The target was the probable molybdenum cofactor guanylyltransferase from Bacillales.

Target sequence: MESTMLLLAGGKSSRMGVNKALLRIGDEVNISRVASELAKVSQDVLIITNTFDDYRFLQLPLVADLHKDHGPLGGLHAGLTASKTNLHFLTACDMPFVSAAAINEIIGNYQPAFDAVIPEINGRIQPLFAVYHKSCLPVLAECLMRQELKMSHFLDKLAVKIIKENDFKLYHDDPEYFQHLFFNMNTMEDYQEAIHINQKGLHIKDGGHEL

Starting nanobody (VHH), numbered sequentially along the chain: EVQLVESGGGVVQPGGSLRLSCAASGFTFSKNIMYWYRQAAGIERELIASITSLGFTYYVDSVKGRFTISRDNSENTMYLQMNSLRAEDTGLYYCAKHRRIYYSHDSSPPDGVIVWGQGTLVTVSS

In silico complex, binder last:
């Protein structure tokens, strides 16, 4: 299944006061860690950003979000427009411990009748860790034109397949590791927790199953 | 009851044209995104085009530039103008609409998410 990885790399981090993409977790810059994991899934990795100079060091294609200040819908629109494939995986830097194995499970749940495949983990949907088909483009354009910028409003217009914890082989194989994959970093307290998680040796190496 | 009725299929030579219609009833057509799917023998239905309430369109690469989707909200009808037809365009063409409800499950079949018409057959042959 050919797919493009879309990595949202915003320059603004209103809740943290810093660019979380450029924070270091251990010896790695956060966005480098995430991009490296995406590269295990697909050769096609696009960085969606309006601050190209901040991310040139990644040596990956950079795509501008022409709908500035329109949140993740603008970024998704830009990524789908630039992509040469029909299927896309969207993620951002707020999930530093993403796993190629988990991404491949979500992609493997795609069926042609759907516009998107979205995990619901711990009762919360994960629209910024999800699969989107290029058929989302006209819906994105309409939402952007109407200034309907909430992700939930966009998703209400789509054919969405929701998958839960028990749909993941990884969840059955290692529930603790699985929960760490969906750790979100939104505050400086979260950043300290991310450092702690990384220091405990949360390194799943062969197939993404072991701590 | 939602009903979608396709028409306009037929036999046409390569390079020819056809216009398909989808008459819709049982829902507020003007507020719904509408879709065209096609199914060749022995393969799954594939999305080929869609059109939003405001007229934004999507086309798969294989039909882009050759097919044009349109809608007439006053007549509750969607159209597919197919030009420069090729043998690989042969198949059963369906119009469709989505249900607007999220499904939170691991086993919902695609038919439970999308409402289909009966289909209209297009055959491209010399």
């Amino acid at each position: 299944m050919e797919s493009t990885m879309l990595l949202l790399a915003g320059g603004k981090s209103s809740r943290m006061g810093v660019n979380k993409a450029l924070l270091r977790i251990g010896d790695e810059v956060n966005i480098s860690r995430v991009a490296s994991e995406l590269a295990k899934v697909s050769q096609d990795v696009l960085i969606i950003t309006n601050t190209f100079d901040d991310y040139r060091f990644l040596q990956l294609p950079l795509v501008a979000d022409l709908h500035k200040d329109h949140g993740p819908l603008g970024g998704l629109h830009a990524g789908l427009t630039a992509s040469k494939t029909n299927l896309h995986f969207l993620t951002a830097c707020d999930m530093p411990f993403v796993s190629a194995a988990a991404i491949n499970e979500i992609i493997g749940n795609y069926q042609p009748a759907f516009d998107a495949v979205i995990p619901e983990i711990n009762g919360r949907i994960q629209p910024l860790f999800a699969v989107y088909h290029k058929s989302c483009l006209p819906v994105l354009a309409e939402c952007l034109m109407r200034q309907e910028l909430k992700m939930s409003h966009f998703l209400d217009k789509l054919a969405v397949k929701i998958i839960k914890e028990n749909d993941f082989k990884l969840y059955h194989d290692d529930p603790e590791y699985f929960q760490h994959l969906f750790f979100n970093m939104n505050t400086m307290e979260d950043y300290q927790e991310a450092i702690h998680i990384n220091q405990k040796g949360l390194h799943i190496k062969d197939g993404g199953h072991e701590l | 009851e939602v009903q979608l009725v396709e028409s306009g299929g037929g036999v046409v030579q390569p390079g020819g044209s056809l216009r398909l219609s989808c008459a819709a009833s049982g829902f507020t057509f003007s507020k719904n995104i509408m879709y065209w799917y096609r199914q060749a023998a022995g393969i799954e239905r594939e999305l080929i085009a869609s059109i939003t309430s405001l007229g934004f369109t999507y086309y798969v690469d294989s039909v882009k530039g050759r097919f044009t989707i349109s809608r007439d909200n006053s007549e509750n009808t969607m159209y597919l103008q197919m030009n420069s037809l090729r043998a690989e365009d042969t198949g059963l063409y369906y119009c469709a609409k989505h249900r607007r409800i999220y499904y939170s499950h691991d086993s919902s079949p695609p038919d439970g998410v999308i409402v289909w018409g009966q289909g209209t057959l297009v055959t491209v042959s010399s």

All structures and binding effects described here were predicted by computation, and none was measured.

## Mutant 1: Leu54Asn

Leu54Asn, in CDR2, gave a far poorer predicted binder than the starting design, which remained the baseline. The leucine had rested against the target's helical residues Glu142, Met145 and Arg146, with its backbone hydrogen-bonded to Glu142. The mutant could not be placed reliably on the target. Asparagine is similar in size but polar, so it probably made a poor cover for the methionine and the aliphatic stems of the charged residues.

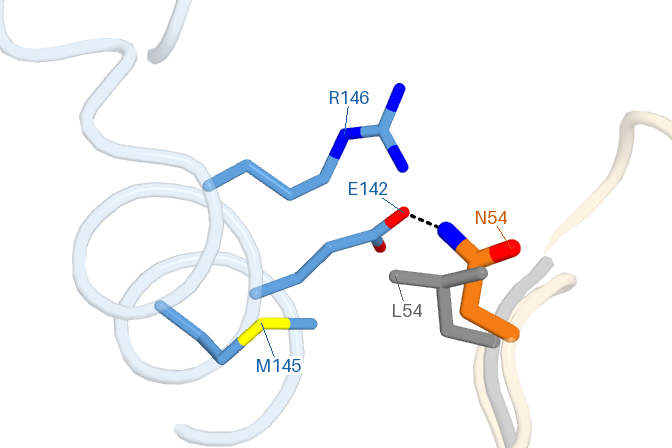
Leu54Asn, with the old side chain in gray, the new one in orange, and target residues Glu142, Met145 and Arg146 in blue. Dashes in these pictures mark polar contacts in a single prediction; the text counts only contacts that most of the models share.

## Mutant 2: His98Pro

His98Pro, in CDR3, was predicted to be beneficial and joined the baseline. Histidine had hydrogen-bonded to target Asp115 and touched Ala159, whereas proline lay against Leu158. Elsewhere, binder Tyr35 gained a hydrogen bond to the backbone of target Ala159, and framework Tyr37 met target Ala113 and bonded to its backbone. Binder Ile33 lost its packing against target Val139. The compact, rigid proline may have let neighboring residues settle closer, outweighing the lost contacts.

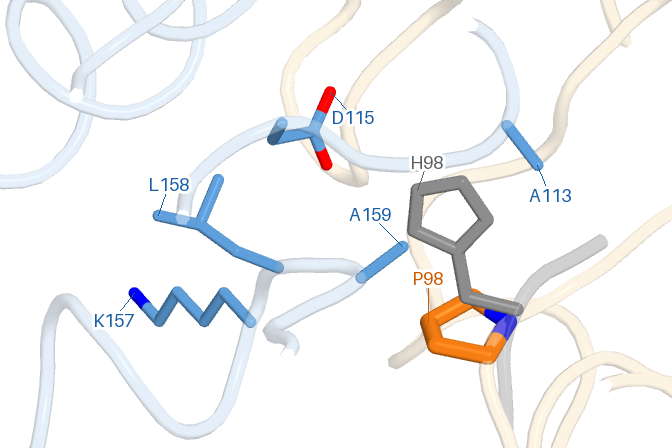
His98Pro with target Ala113, Asp115, Lys157, Leu158 and Ala159.

## Mutant 3: Thr52Asn/Ile114Leu

Thr52Asn/Ile114Leu was predicted to be strongly deleterious and was dropped. In CDR2, Thr52 had packed against target Pro138 and Val139 while hydrogen-bonding to Glu142. In CDR3, Ile114 had contacted target Ala113 and Ala159. No dependable complex emerged for the mutant. Both substitutions removed a beta-branched side chain and could have spoiled a close fit, but their effects could not be separated.

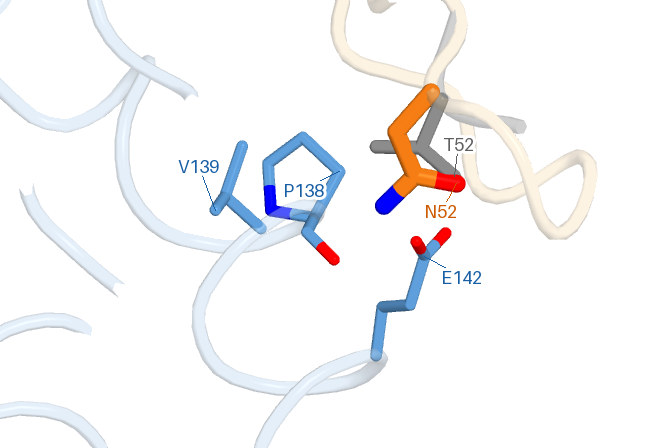
Thr52Asn, overlaid on the earlier design's pose, with target Pro138, Val139 and Glu142.

## Mutant 4: Ile101Val

The CDR3 substitution Ile101Val was predicted to be neutral, and the baseline kept isoleucine. That side chain had packed against Val160 and Ile162 on a target strand, while the shorter valine only grazed Val160. The extra reach apparently contributed little in this background.

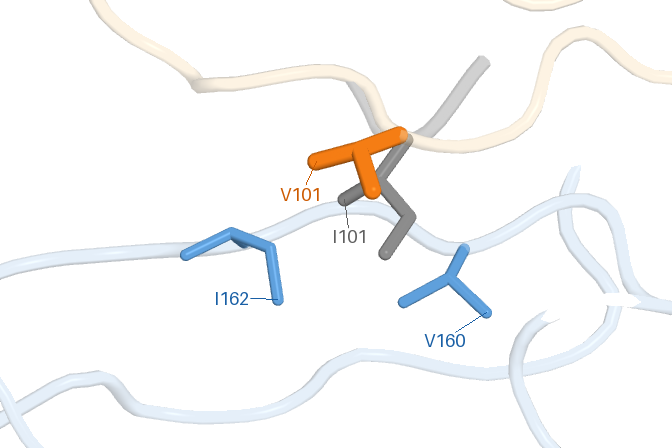
Ile101Val with target Val160 and Ile162.

## Mutant 5: Ser50Arg/Leu54Ile

Ser50Arg/Leu54Ile, both in CDR2, made a much poorer predicted binder and was not kept. Ser50 had sat just within reach of target Ser135 and Pro138, and Leu54 had lain against target Glu142 and Arg146. The mutant's placement was uncertain. Arginine might have been too large for the space beside the helix, or isoleucine's branching might have fitted badly; neither substitution was tried alone.

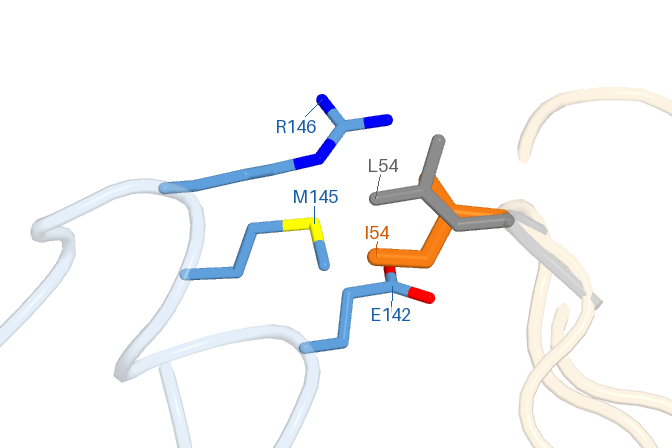
Leu54Ile, overlaid on the earlier design's pose, with target Glu142, Met145 and Arg146.

## Mutant 6: Ser104Leu

Ser104Leu, in CDR3, was predicted to be highly deleterious, so the baseline stood. Ser104 had paired backbone to backbone with target Ile162, while its hydroxyl bonded to the Ile162 backbone and to Asp167. The mutant had no convincing bound arrangement. Leucine cannot replace the hydroxyl's bonds, and its bulk may also have pushed the loop away from the strand.

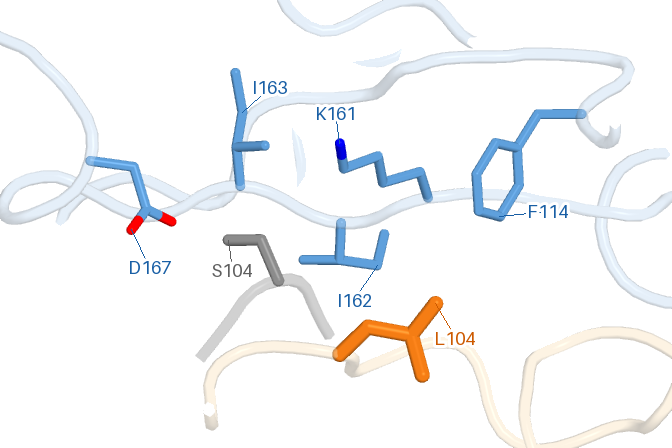
Ser104Leu with target Phe114, Lys161, Ile162, Ile163 and Asp167.

## Mutant 7: Thr52Leu/Leu54Asp

With Thr52Leu/Leu54Asp, the nanobody was a far poorer predicted binder, and the pair was discarded. Both original CDR2 residues had engaged target Glu142, and the mutant yielded no trustworthy complex. Leucine removed the hydrogen-bonding hydroxyl at position 52, while aspartate would have put a negative charge beside the glutamate. Either could have accounted for the loss.

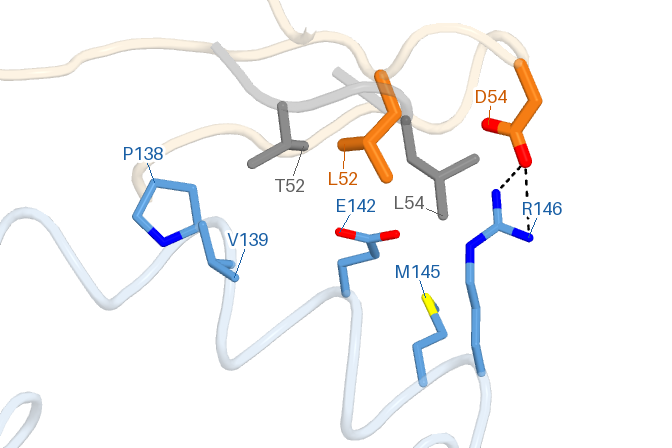
Thr52Leu/Leu54Asp with target Pro138, Val139, Glu142, Met145 and Arg146.

## Mutant 8: Tyr102Ile/Tyr103His

Tyr102Ile/Tyr103His, in CDR3, produced a better predicted binder and became the baseline. Tyr102 had packed against target Phe114 and Lys161 and made backbone hydrogen bonds with Val160 and Ile162. Tyr103 had bonded to target Glu120 and touched Ile162 and Lys164. Neither replacement held a consistent contact, although binder Val113 gained packing against target Ala159 and Val160. The loop may have rearranged, but the contacts did not readily explain the gain, and neither substitution could be credited alone.

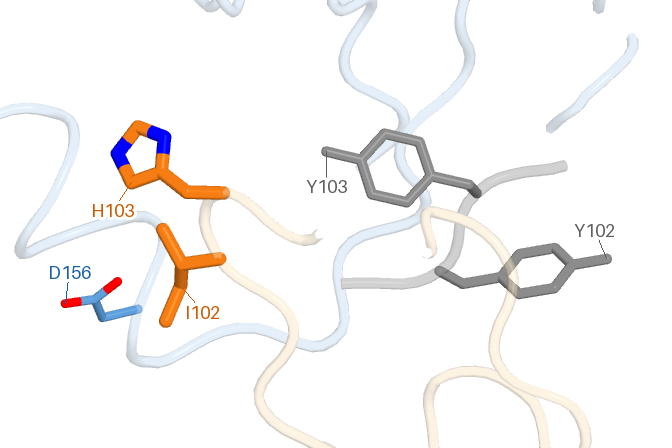
Tyr102Ile/Tyr103His with target Asp156, the old binder overlaid on the new pose.

## Mutant 9: Ser107Asp

Ser107Asp, in CDR3, was neutral in the prediction and was not carried forward. Serine had only brushed target Lys164, and aspartate found no lasting partner despite the lysine's opposite charge. Binder Val113 also lost its contact with target Ala159, at no evident cost.

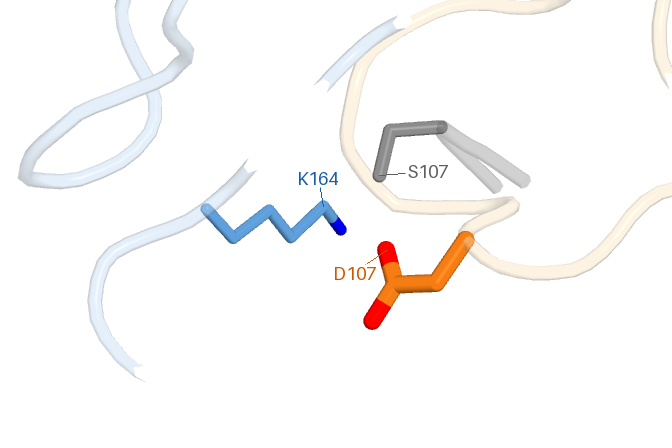
Ser107Asp with target Lys164, the old binder overlaid on the new pose.

## Mutant 10: Phe56Trp/Ser104Trp

Phe56Trp/Ser104Trp was predicted to be strongly deleterious and was set aside. In CDR2, Phe56 had covered target Pro138, Ala141, Glu142 and Met145, and tryptophan kept all but Glu142. In CDR3, Ser104 had by now lost its steady contacts, whereas Trp104 reached target Ile125, Ser152, Leu155 and Ile162 and hydrogen-bonded to Asp156. Binder Val113 lost its packing against target Ala159. Added contacts thus did not guarantee improvement, perhaps because one or both large rings strained the fit.

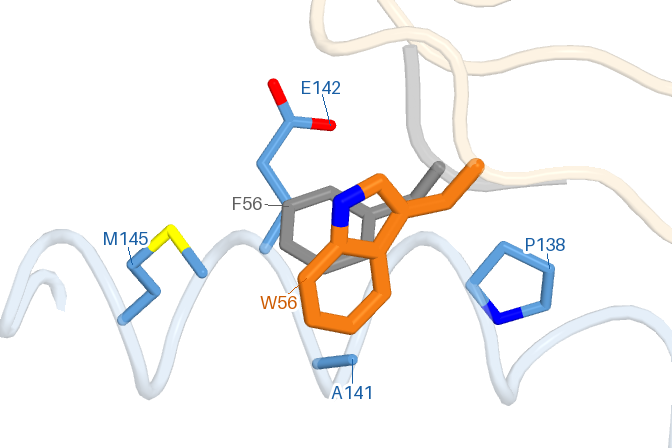
Phe56Trp with target Pro138, Ala141, Glu142 and Met145.

## Mutant 11: Ile33Asp

Ile33Asp, in CDR1, gave a much poorer predicted binder, leaving the baseline unchanged. Isoleucine had made only glancing contact with target Val139 and Lys157, yet the mutant could not be positioned with confidence. A charge here may have been costly to shield from water, or the isoleucine may have supported the nanobody's own loops.

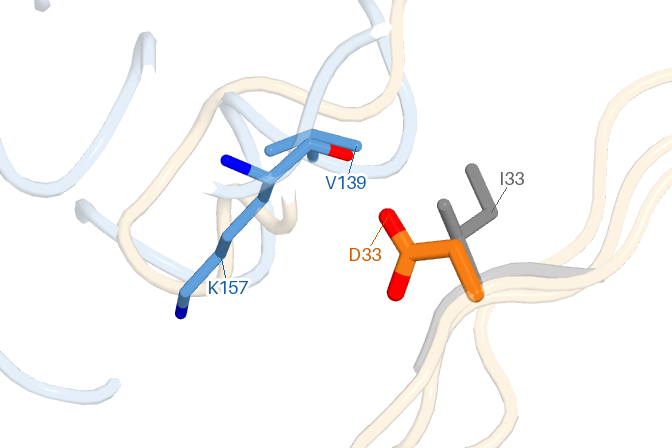
Ile33Asp, overlaid on the earlier design's pose, with target Val139 and Lys157.

## Mutant 12: Pro109Gly

Pro109Gly, in CDR3, was predicted to be beneficial and entered the baseline. Proline had made no persistent contact, and glycine only skimmed target Phe114, but the adjacent binder Pro110 now packed against target Ala113. The benefit was probably indirect, with glycine's flexible backbone letting its neighbor reach the target loop.

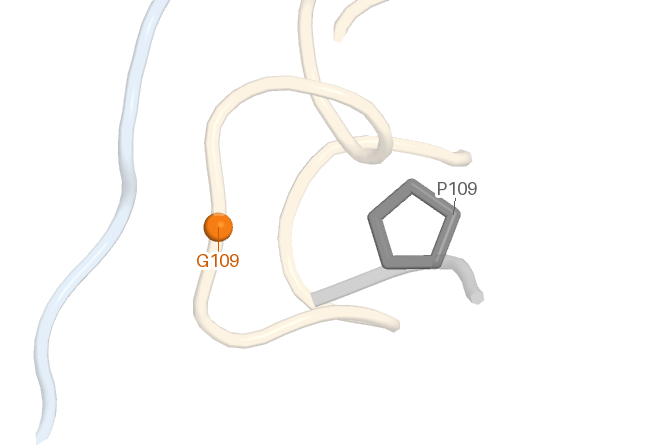
Pro109Gly, the old binder overlaid on the new pose, with no target residue near enough to draw.

## Mutant 13: Ile33Lys

Ile33Lys was predicted to be severely deleterious and was not adopted. The light contacts of this CDR1 isoleucine with target Val139 and Lys157 gave way to an unreliable complex. Repulsion from Lys157 could not explain the similar result with aspartate, so a need for an uncharged, probably hydrophobic side chain fitted both mutants better.

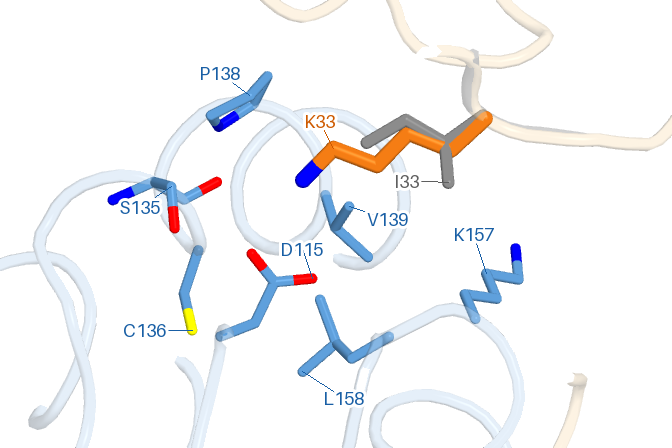
Ile33Lys, overlaid on the earlier design's pose, with target residues including Asp115, Val139, Lys157 and Leu158.

## Mutant 14: Tyr35Asp

Tyr35Asp, in CDR1, made a far poorer predicted binder, and tyrosine stayed. In this baseline, Tyr35 had hydrogen-bonded to target Asp115 and rested on Ala159. No reliable binding mode was found for the mutant. Aspartate removed the ring and introduced a charge likely to be repelled by Asp115.

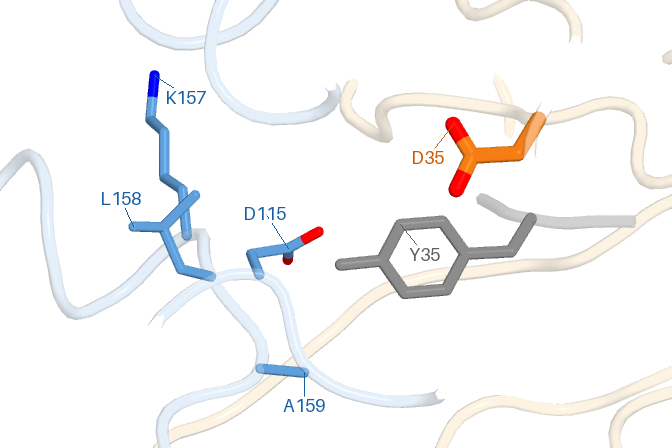
Tyr35Asp with target Asp115, Lys157, Leu158 and Ala159.

## Mutant 15: Tyr35Phe

Tyr35Phe was predicted to be deleterious, though less so than Tyr35Asp, and was also dropped. Without the hydroxyl, the ring lost its bond to target Asp115 and only grazed Asp115, Lys157 and Ala159. Binder Pro98 lost its packing against target Leu158 and Ala159, as did framework Trp116 against target Ala113. New contacts from binder Thr52 to target Glu142, and hydrogen bonds from binder Ser53 to Glu142 and Arg146, did not compensate. The hydroxyl therefore seemed to anchor its side of the interface.

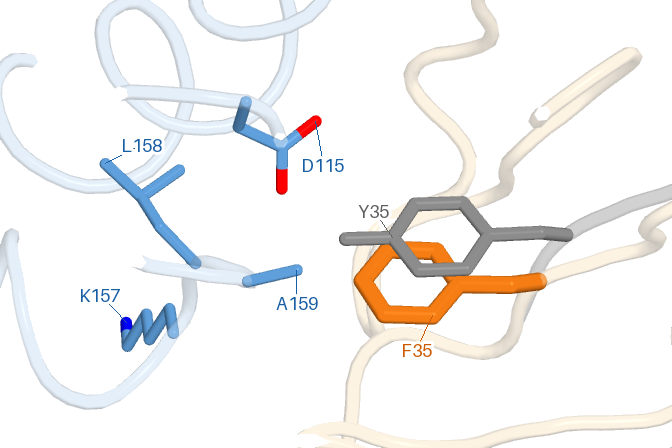
Tyr35Phe with target Asp115, Lys157, Leu158 and Ala159.

## Mutant 16: Phe56Ile/Pro110Asn

Phe56Ile/Pro110Asn was a poorer predicted binder than the baseline and was not retained. In CDR2, isoleucine preserved the contacts with target Pro138, Ala141 and Glu142 but no longer reached Met145. In CDR3, Asn110 touched target Ala113 as proline had, and binder Ser53 gained a hydrogen bond to target Glu142. Loss of the aromatic contact with methionine, a looser CDR3, or both could have been responsible.

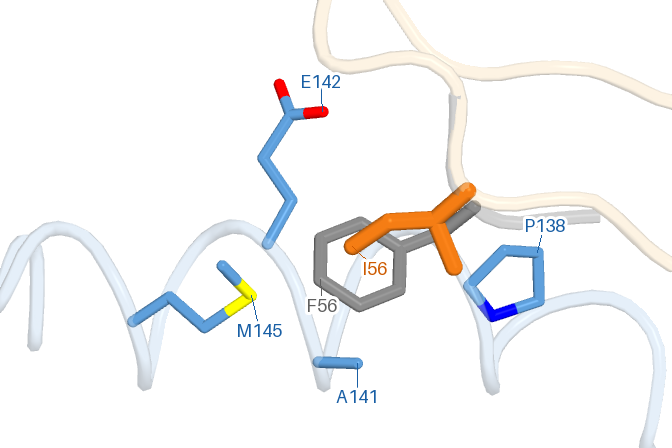
Phe56Ile with target Pro138, Ala141, Glu142 and Met145.

## The final design

The best design carried His98Pro/Tyr102Ile/Tyr103His/Pro109Gly. It was a far better predicted binder than the start, with a confidently modelled interface.

Final sequence: EVQLVESGGGVVQPGGSLRLSCAASGFTFSKNIMYWYRQAAGIERELIASITSLGFTYYVDSVKGRFTISRDNSENTMYLQMNSLRAEDTGLYYCAKPRRIIHSHDSSGPDGVIVWGQGTLVTVSS

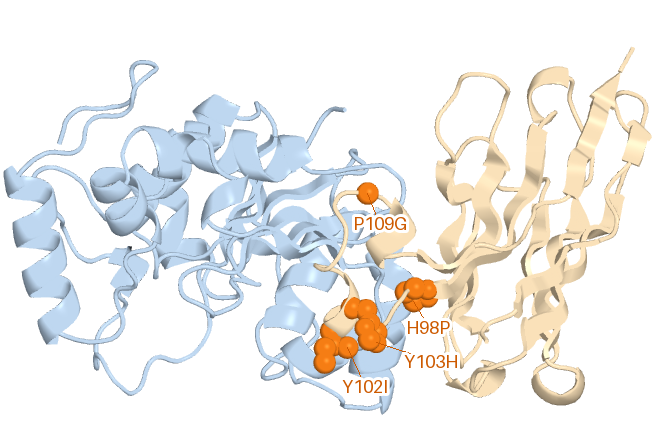
The whole final complex, with the target in pale blue, the binder in pale orange and the side chains that differ from the start as orange spheres.

## What the predictions favored

Along the target helix around Pro138 to Arg146, the predictions favored a largely nonpolar CDR2 surface that also hydrogen-bonded to Glu142. Binder Thr52 supplied a small side chain with a hydroxyl, Ser53 and Leu54 supplied backbone bonds, and Leu54, Phe56 and Tyr58 provided packing. The case for leucine at 54 was the most direct, since positions 52 and 56 changed only in pairs, and 53 and 58 were never varied.

At the target's Ala113 to Asp115 loop and Leu158 to Ile162 segment, the predictions favored tyrosine, hydroxyl included, at binder position 35 and proline at 98. Binder Tyr37, Pro110, Val113, Ile114 and Trp116 added packing, and either isoleucine or valine served at 101. CDR3 fared better with glycine at 109 and the Ile102/His103 pair, and in the final model the backbones of its Ser107 and Ser108 bonded to target Lys161.

The predictions argued against either charge at binder position 33, loss of the hydroxyl at 35, and asparagine at 54. Bulky residues at 104 also looked risky, although only leucine was tried alone, at a stage when Ser104 still bonded to the target.